# Reading an antibody interface on a MIP18 family-like protein

The surface covered by this antibody Fv combines an arginine-rich helix, a small nonpolar patch and a loop carrying a lysine. It belongs to a MIP18 family-like domain-containing protein.

Target sequence: MGRKHVALQRRVARVLAGWNDPHDTKPYPQLDIVQQVDIAEDGEVNLTVKPARPHCPCCLLDLDALRKRLLEVKGVSFVQINVVDIPAAPRWTRAVNR

Starting binder: VH: EVQLVQSGAEVKKPGASVKVSCKASGYDFTKQFIHWVRQAPGQGLEWIGGILARLDRKVYRRKFQGRVTMTADTSTSTVYMELSSLRSEDTAVYYCARENEYDVFDVWGQGTLVTVSS VL: DVQVTQSPSSLSASVGDRVTITCRSSQSLLDSKGDNDLSWYLHKPGKAPQLLIYEASNRASGVPDRFSGSGSGTDFTLTISSLQPEDFATYYCMQSADAFFTFGQGTKVEIK

In silico complex, binder last:
């Protein structure tokens, strides 16, 4: 792993640490919403999430906002959010990544 | 007012450990990395590592990997740096510093002198 | 490994002089967003370091207008347009393009 890759991990962690769930004062990683974070050396970020509220439209919109915020991070070239473990996961995944 | 306030000077013998504290106030310290930077006598500034308290994420300069441990106590808004197996070349003033969104250190503690002598 | 080297190591100047300090990086510090990951700090004996310039040319809050930064890629300059008695200090550049923050060796500015 290169030093620029570790810097990407640090910058992404900083964003996630400040990204509170819209219905809670805790950030997504502390609510078990973030299941996996994959950061490639070229700046591709794949975030795997399990929404806490699988029927909440504002939680879906919040994931879209998170993806856009992660795209602003230095060294990030691409962001995909993979929604898992809810009935509408494929639809949420398509909606967030458009 | 954003502040970082550090613990007082320490005198240690070679082979011992030192634990320096850095208390944050005036902001939510858990959302930003706090880093440690030192300056040995007659030398320049040297980055040691940092911690992001909210996610318990740590990054250490490879030179210090295995000798440094950074921890945080969210209830007291305090981060700690512990450096073990001290040598005379670890004599330095140790600063904590807050990293902002531009990857720079915008707020610094007052410094803690650590002297390692036999 | 990204190394940054400052020039000169020290200088003496009079109040009112224009002072320039250079910082050269072994690799380009220009990031994918078009920003240079280079900053400047002032450090006075017995005090904490103070951020002066970030992203090569942006003045930090509260920093006097006489301080300016310029350059891109591998070559950077800190300029003090009119040196004041309080500007006696050691100045450091720092790269943040990778996970390891690297400071230059410092430039000591002495007031005559």
């Amino acid at each position: 792993m290169g030093r620029k890759h570790v810097a990407l991990q640090r910058r992404v962690a900083r964003v996630l640490a400040g990204w509170n769930d819209p219905h809670d004062t805790k950030p997504y990683p502390q609510l078990d919403i973030v299941q996996q974070v994959d950061i490639a050396e070229d700046g591709e970020v794949n975030l795997t999430v399990k929404p806490a509220r699988p029927h909440c439209p504002c939680c879906l919109l919040d994931l879209d906002a998170l993806r856009k915020r992660l795209l602003e991070v230095k060294g990030v070239s691409f962001v995909q959010i993979n929604v898992v473990d809810i009935p509408a996961a494929p639809r949420w995944t398509r909606a967030v990544n458009r | 007012e954003v502040q970082l306030v550090q613990s007082g000077a320490e005198v240690k013998k070679p082979g011992a450990s030192v634990k320096v504290s850095c208390k944050a106030s005036g902001y939510d310290f858990t959302k930003q990395f706090i880093h440690w930077v030192r300056q040995a006598p007659g030398q320049g500034l040297e980055w040691i590592g940092g911690i992001l308290a909210r996610l318990d994420r740590k990054v250490y300069r490879r030179k210090f990997q295995g000798r440094v441990t950074m921890t945080a106590d969210t209830s007291t808004s305090t981060v700690y740096m512990e450096l073990s197996s001290l040598r005379s070349e670890d004599t330095a003033v140790y600063y904590c510093a807050r990293e902002n969104e531009y990857d720079v250190f915008d707020v610094w503690g007052q410094g803690t002198l650590v002297t390692v002598s036999s | 490994d990204v190394q940054v080297t400052q020039s000169p190591s020290s200088l003496s100047a009079s109040v009112g002089d224009r002072v320039t300090i250079t910082c050269r990086s072994s690799q380009s510090l220009l990031d994918s967003k078009g920003d240079n990951d280079l900053s400047w700090y002032l450090h006075k004996p017995g005090k904490a370091p103070q951020l002066l310039i970030y992203e090569a040319s942006n003045r930090a809050s509260g920093v006097p207008d006489r301080f300016s930064g310029s350059g891109s890629g591998t070559d950077f300059t800190l300029t003090i347009s009119s040196l004041q008695p309080e500007d006696f200090a050691t100045y450091y550049c720092m790269q943040s393009a990778d996970a390891f923050f690297t400071f230059g060796q410092g430039t000591k500015v002495e007031i005559k």

Binder residues carry H: for the heavy chain or L: for the light chain, and target residues have no prefix. Numbering is sequential along each chain and follows no antibody scheme. All structures and outcomes were computed, and none was checked by experiment. Each design was made from, and compared with, the best one so far, called the parent sequence.

## 1. H:L55V/L:D31K

H:L55, in CDR-H2, rested against A13, L16, A17 and P29, while L:D31, in CDR-L1, touched K74. The predicted effect of H:L55V/L:D31K on binding was strongly negative, and the parent sequence stayed.

No reliable pose emerged. Valine may have been too short for the nonpolar patch, and lysine may have repelled K74, but neither change was tested alone.

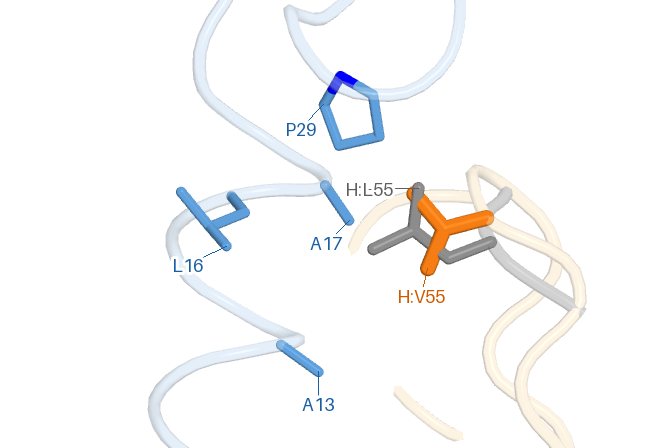
H:L55V beside A13, L16, A17 and P29, with the old side chain gray, the new one orange and target residues blue. In every panel, a dashed line is a polar contact in that particular model; a bond that most other predictions lack is treated as absent in the text.

## 2. H:E101S/L:S32M

H:E101, in CDR-H3, grazed R14, and L:S32, in CDR-L1, hydrogen-bonded to the G75 backbone. With H:E101S/L:S32M introduced, binding was expected to weaken, so the pair was dropped.

This binder could not be placed with confidence either. Methionine lacks serine's hydroxyl, and removing glutamate took negative charge away from a basic surface. Either could have mattered.

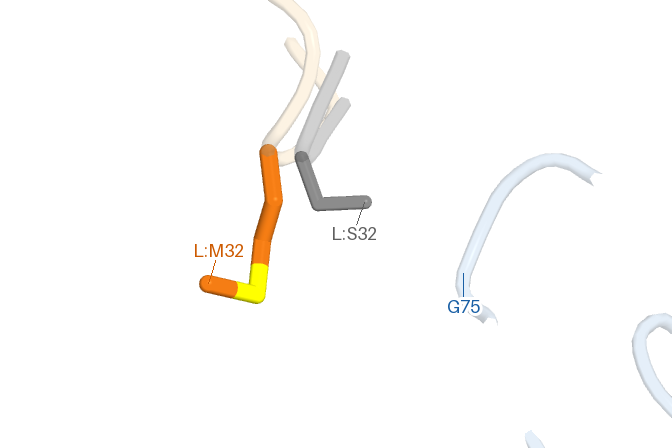
L:S32M beside G75.

## 3. H:K31E/L:D98Y

H:K31, in CDR-H1, lay against G18, and L:D98, in CDR-L3, against R3 and K4. For this binder, H:K31E/L:D98Y was modelled as roughly binding-neutral and was not kept.

Glutamate still touched G18, suggesting that this contact did not depend on charge, while tyrosine met G2 and K4. Among other shifts, L:D37 gained a salt bridge to R11, and H:R54 lost hydrogen bonds to N20 and T25. Gains and losses may have cancelled.

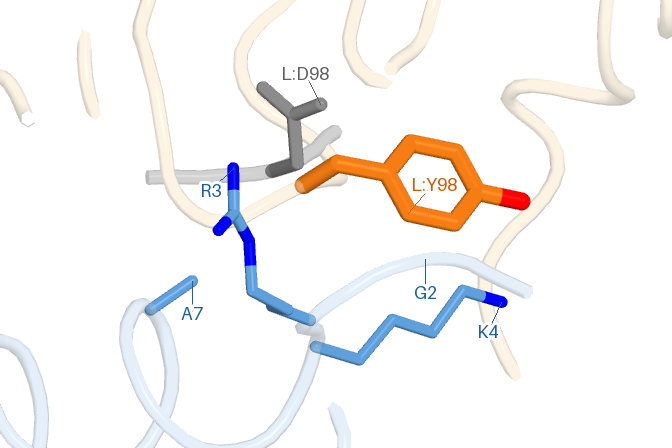
L:D98Y with G2, R3, K4 and A7.

## 4. L:K33T/L:E55L

L:K33, in CDR-L1, hydrogen-bonded to the L71 backbone and leaned on E72 and K74. L:E55, in CDR-L2, only brushed K74. The computed effect of L:K33T/L:E55L on binding was neutral, leaving the parent sequence in place.

Threonine kept only the K74 contact, and leucine remained peripheral. Polar contacts also disappeared elsewhere, including the salt bridge from H:D103 to R10, while H:F33 gained contact with R14. The contacts did not explain why these losses cost so little.

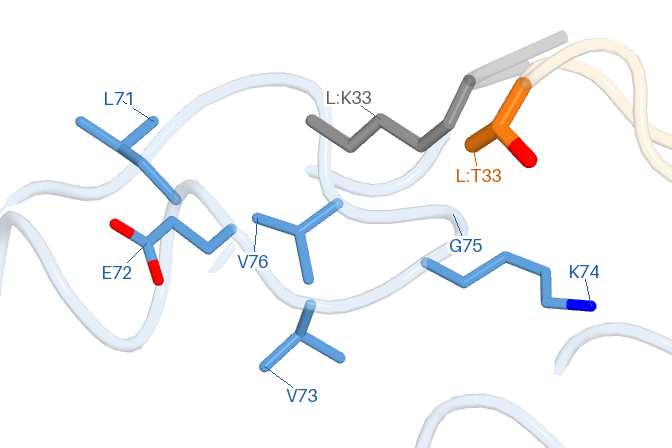
L:K33T beside the target stretch from L71 to V76.

## 5. L:S32N

L:S32N replaced the serine that hydrogen-bonded to the G75 backbone. With this change, binding was predicted to improve, and the design became the parent sequence.

Asparagine lay against G75 and hydrogen-bonded to the backbones of G75 and V76. Its neighbor L:K33 also gained a bond to the V76 backbone. An amide reaches farther than a hydroxyl and has separate donor and acceptor groups, which probably suited this loop's exposed backbone.

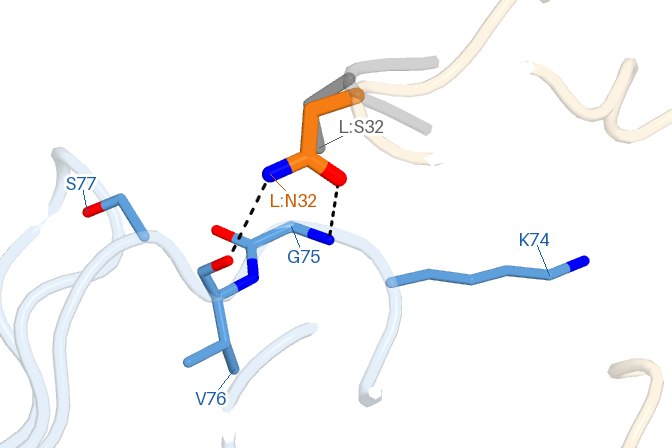
L:S32N with K74, G75, V76 and S77.

## 6. L:F101M

The ring of L:F101, in CDR-L3, rested on R10. L:F101M hindered predicted binding and was set aside.

Methionine hardly reached R10, and a new salt bridge from L:D37 to R11 did not make up the difference. An aromatic ring offers arginine a flat, electron-rich face, which a flexible side chain probably could not replace.

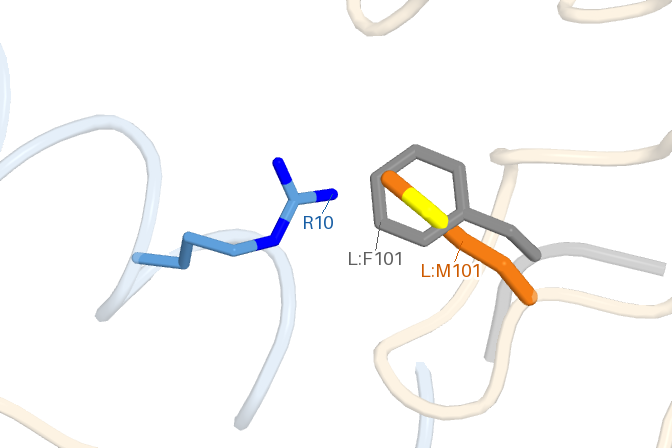
L:F101M beside R10.

## 7. L:D35K/L:F100D

L:D35, in CDR-L1, had no lasting contact with the target, whereas L:F100, in CDR-L3, lay against R3. The predicted effect of L:D35K/L:F100D on binding was positive, and both changes were carried forward.

The new aspartate formed a salt bridge with R3, while the lysine found no regular partner. The backbones of H:N100 and H:E101 gained hydrogen bonds to R14, and that of H:Y102 to K74, although H:R57 lost its bond to Q9. Charge pairing with R3 was a plausible cause, but the changes were never separated.

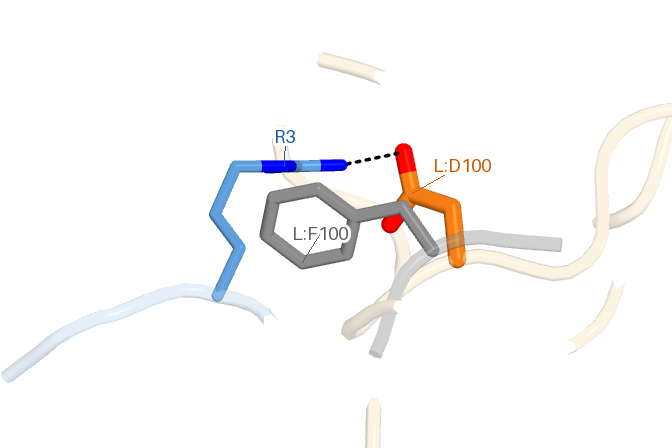
L:F100D beside R3.

## 8. H:E101G/L:D37L

H:E101 now bonded to R14 through its backbone, and L:D37, in CDR-L1, formed salt bridges with R11 and K74. With H:E101G/L:D37L introduced, binding was expected to stay about the same, and the parent sequence was retained.

Glycine only skimmed R14, leucine lay against K74, and H:Y102 lost its bond to K74. Burying a charge means stripping water from it, so the lost salt bridges may have been worth less than they appeared.

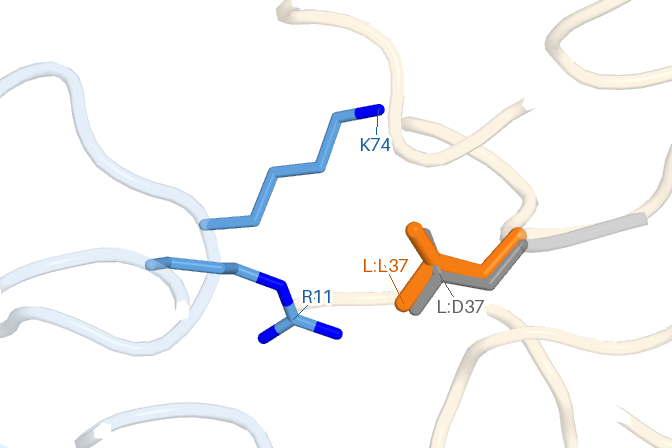
L:D37L with R11 and K74.

## 9. L:N32S

L:N32S restored the original serine where asparagine had bonded to the G75 and V76 backbones. For this binder, the reversal was predicted to hinder binding, so asparagine stayed.

Serine bonded only to G75, and H:N100 lost its backbone bond to R14. Asparagine had now outperformed serine in two backgrounds, supporting the inference that reaching V76 mattered.

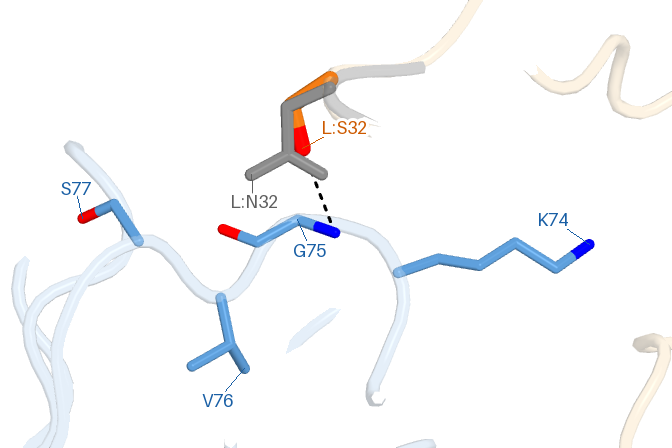
L:N32S with K74, G75, V76 and S77.

## 10. H:R54V

H:R54, in CDR-H2, touched A17, P27 and Q30 and made hydrogen bonds with A17, N20 and Q30. The modelled effect of H:R54V on binding was neutral, and it was not adopted.

Valine still touched A17 and Q30, while H:K31 gained hydrogen bonds to N20 and the T25 backbone. That lysine may have taken over part of the arginine's role.

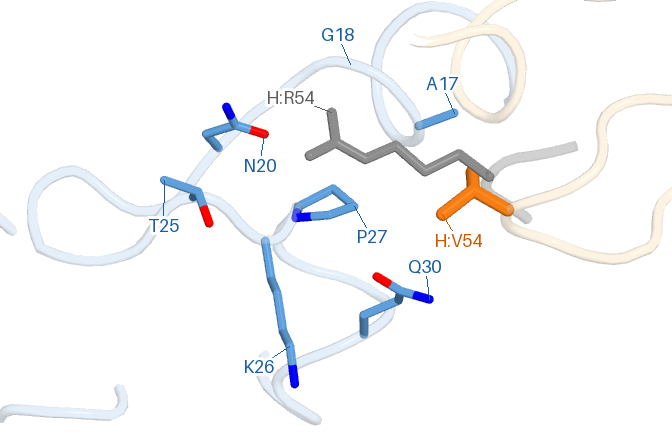
H:R54V among A17, N20, T25, P27 and Q30.

## 11. H:V104A/L:D31S

H:V104, in CDR-H3, made no consistent target contact, and L:D31 lay against K74. With H:V104A/L:D31S introduced, computed binding improved, giving a new parent sequence.

Alanine likewise had no regular partner, and serine kept the K74 contact. L:K33 gained contact with V73 and K74, and the L:S96 backbone bonded to R10. Smaller side chains may have let the loops settle more closely, though neither change could be credited alone.

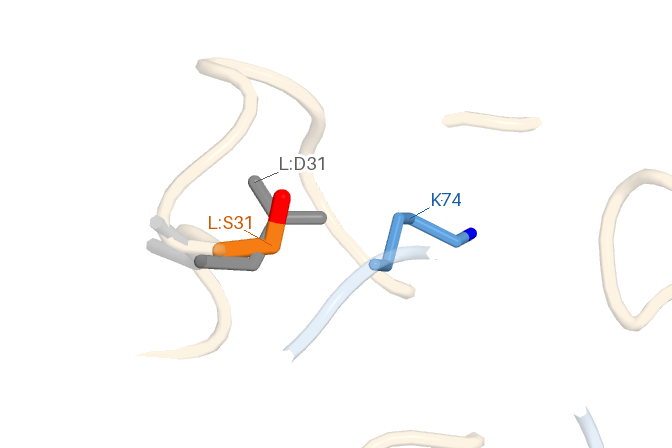
L:D31S beside K74.

## 12. L:F101Q

L:F101Q put a polar amide in place of the ring that lay on R10. It was predicted to hinder binding, and phenylalanine was retained.

Glutamine made only glancing contact with R10, although H:R62 newly touched R3 and L:D98 touched K4. Both nonpolar methionine and polar glutamine had fallen short, suggesting that the ring itself was useful.

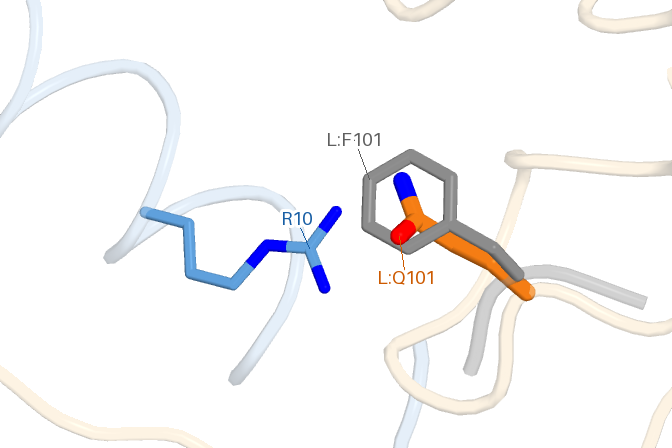
L:F101Q beside R10.

## 13. H:D103S/L:N32V

H:D103, in CDR-H3, formed salt bridges with R10, R11, R14 and K74, while L:N32 held the G75 and V76 backbones. The predicted effect of H:D103S/L:N32V on binding was strongly negative, and the pair was discarded.

No dependable pose was obtained. Serine lacks the charge to balance that basic cluster, and valine's side chain cannot hydrogen-bond. Both losses probably contributed, in unknown proportions.

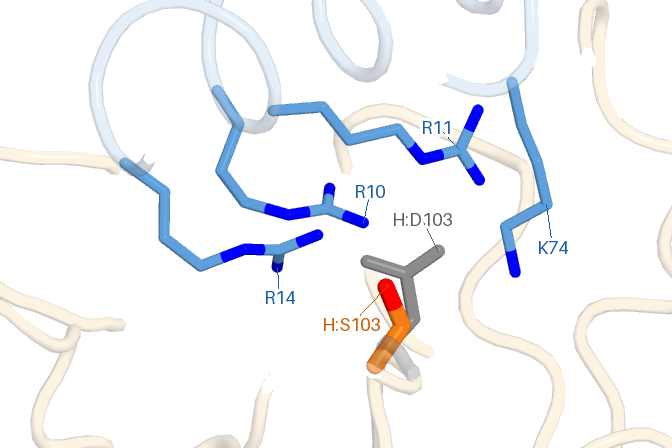
H:D103S, laid onto the parent sequence's pose, with R10, R11, R14 and K74.

## 14. H:N100E

H:N100, in CDR-H3, bonded to R14 through its backbone. With H:N100E introduced, binding was expected to remain much the same, so the parent sequence stood.

Glutamate scarcely met R14, but neighboring H:E101 gained a salt bridge with R69, perhaps offsetting the lost bond.

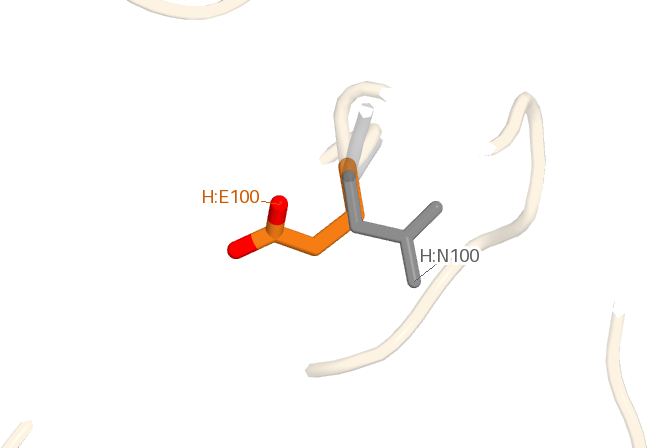
H:N100E, with no target residue near enough to be drawn.

## 15. H:N100D/L:S31P

H:N100D/L:S31P altered the same R14-bonding position together with the serine resting on K74. The pair hindered modelled binding and was not kept.

Aspartate only grazed R14, and proline still touched K74. L:N32 lost its hold on G75 and V76, although L:K33 gained a backbone bond with G75 and H:R54 bonded to the T25 backbone. Since another acid had been tolerated at H:N100, distortion of CDR-L1 by rigid proline was the likelier, though unproven, cause.

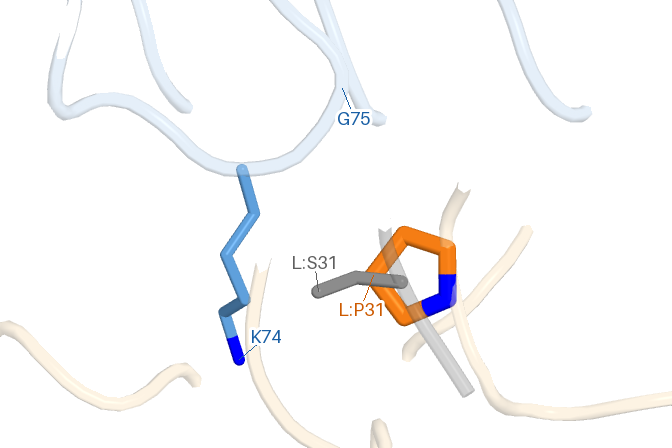
L:S31P with K74 and G75.

## What this target wants from a binder

Design 11 was the best overall, carrying H:V104A/L:D31S/L:S32N/L:D35K/L:F100D. Its interface was confidently modelled, and its predicted binding was far better than that of the starting binder.

Final binder: VH: EVQLVQSGAEVKKPGASVKVSCKASGYDFTKQFIHWVRQAPGQGLEWIGGILARLDRKVYRRKFQGRVTMTADTSTSTVYMELSSLRSEDTAVYYCARENEYDAFDVWGQGTLVTVSS VL: DVQVTQSPSSLSASVGDRVTITCRSSQSLLSNKGKNDLSWYLHKPGKAPQLLIYEASNRASGVPDRFSGSGSGTDFTLTISSLQPEDFATYYCMQSADADFTFGQGTKVEIK

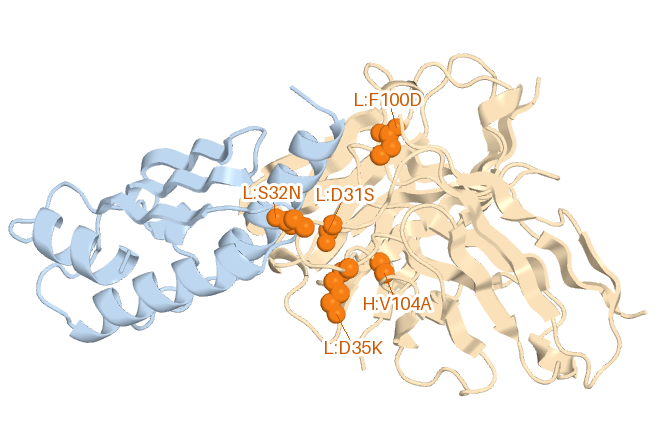
The final complex, with the target pale blue, the binder pale orange and side chains that differ from the start as orange spheres.

The predictions favored acids placed against the basic helix: H:D103 amid R10, R11, R14 and the loop's K74, H:E99 beside R10 and R14, and L:D100 beside R3. That support was indirect, since H:E99 was never varied and the others changed only in pairs. The clearest preferences were for asparagine at L:32, bonding to the G75 and V76 backbones, and an aromatic ring at L:101, against R10. Paired changes also pointed to leucine at H:55 on the nonpolar patch and a small serine at L:31.

The predictions argued against flexible replacements for L:F101 and, less directly, against nonpolar side chains at L:32, lysine or proline at L:31, shortening H:L55 or neutralizing H:D103. They left more freedom at H:R54, L:K33 and L:D37, where substitutions removed polar contacts at little computed cost.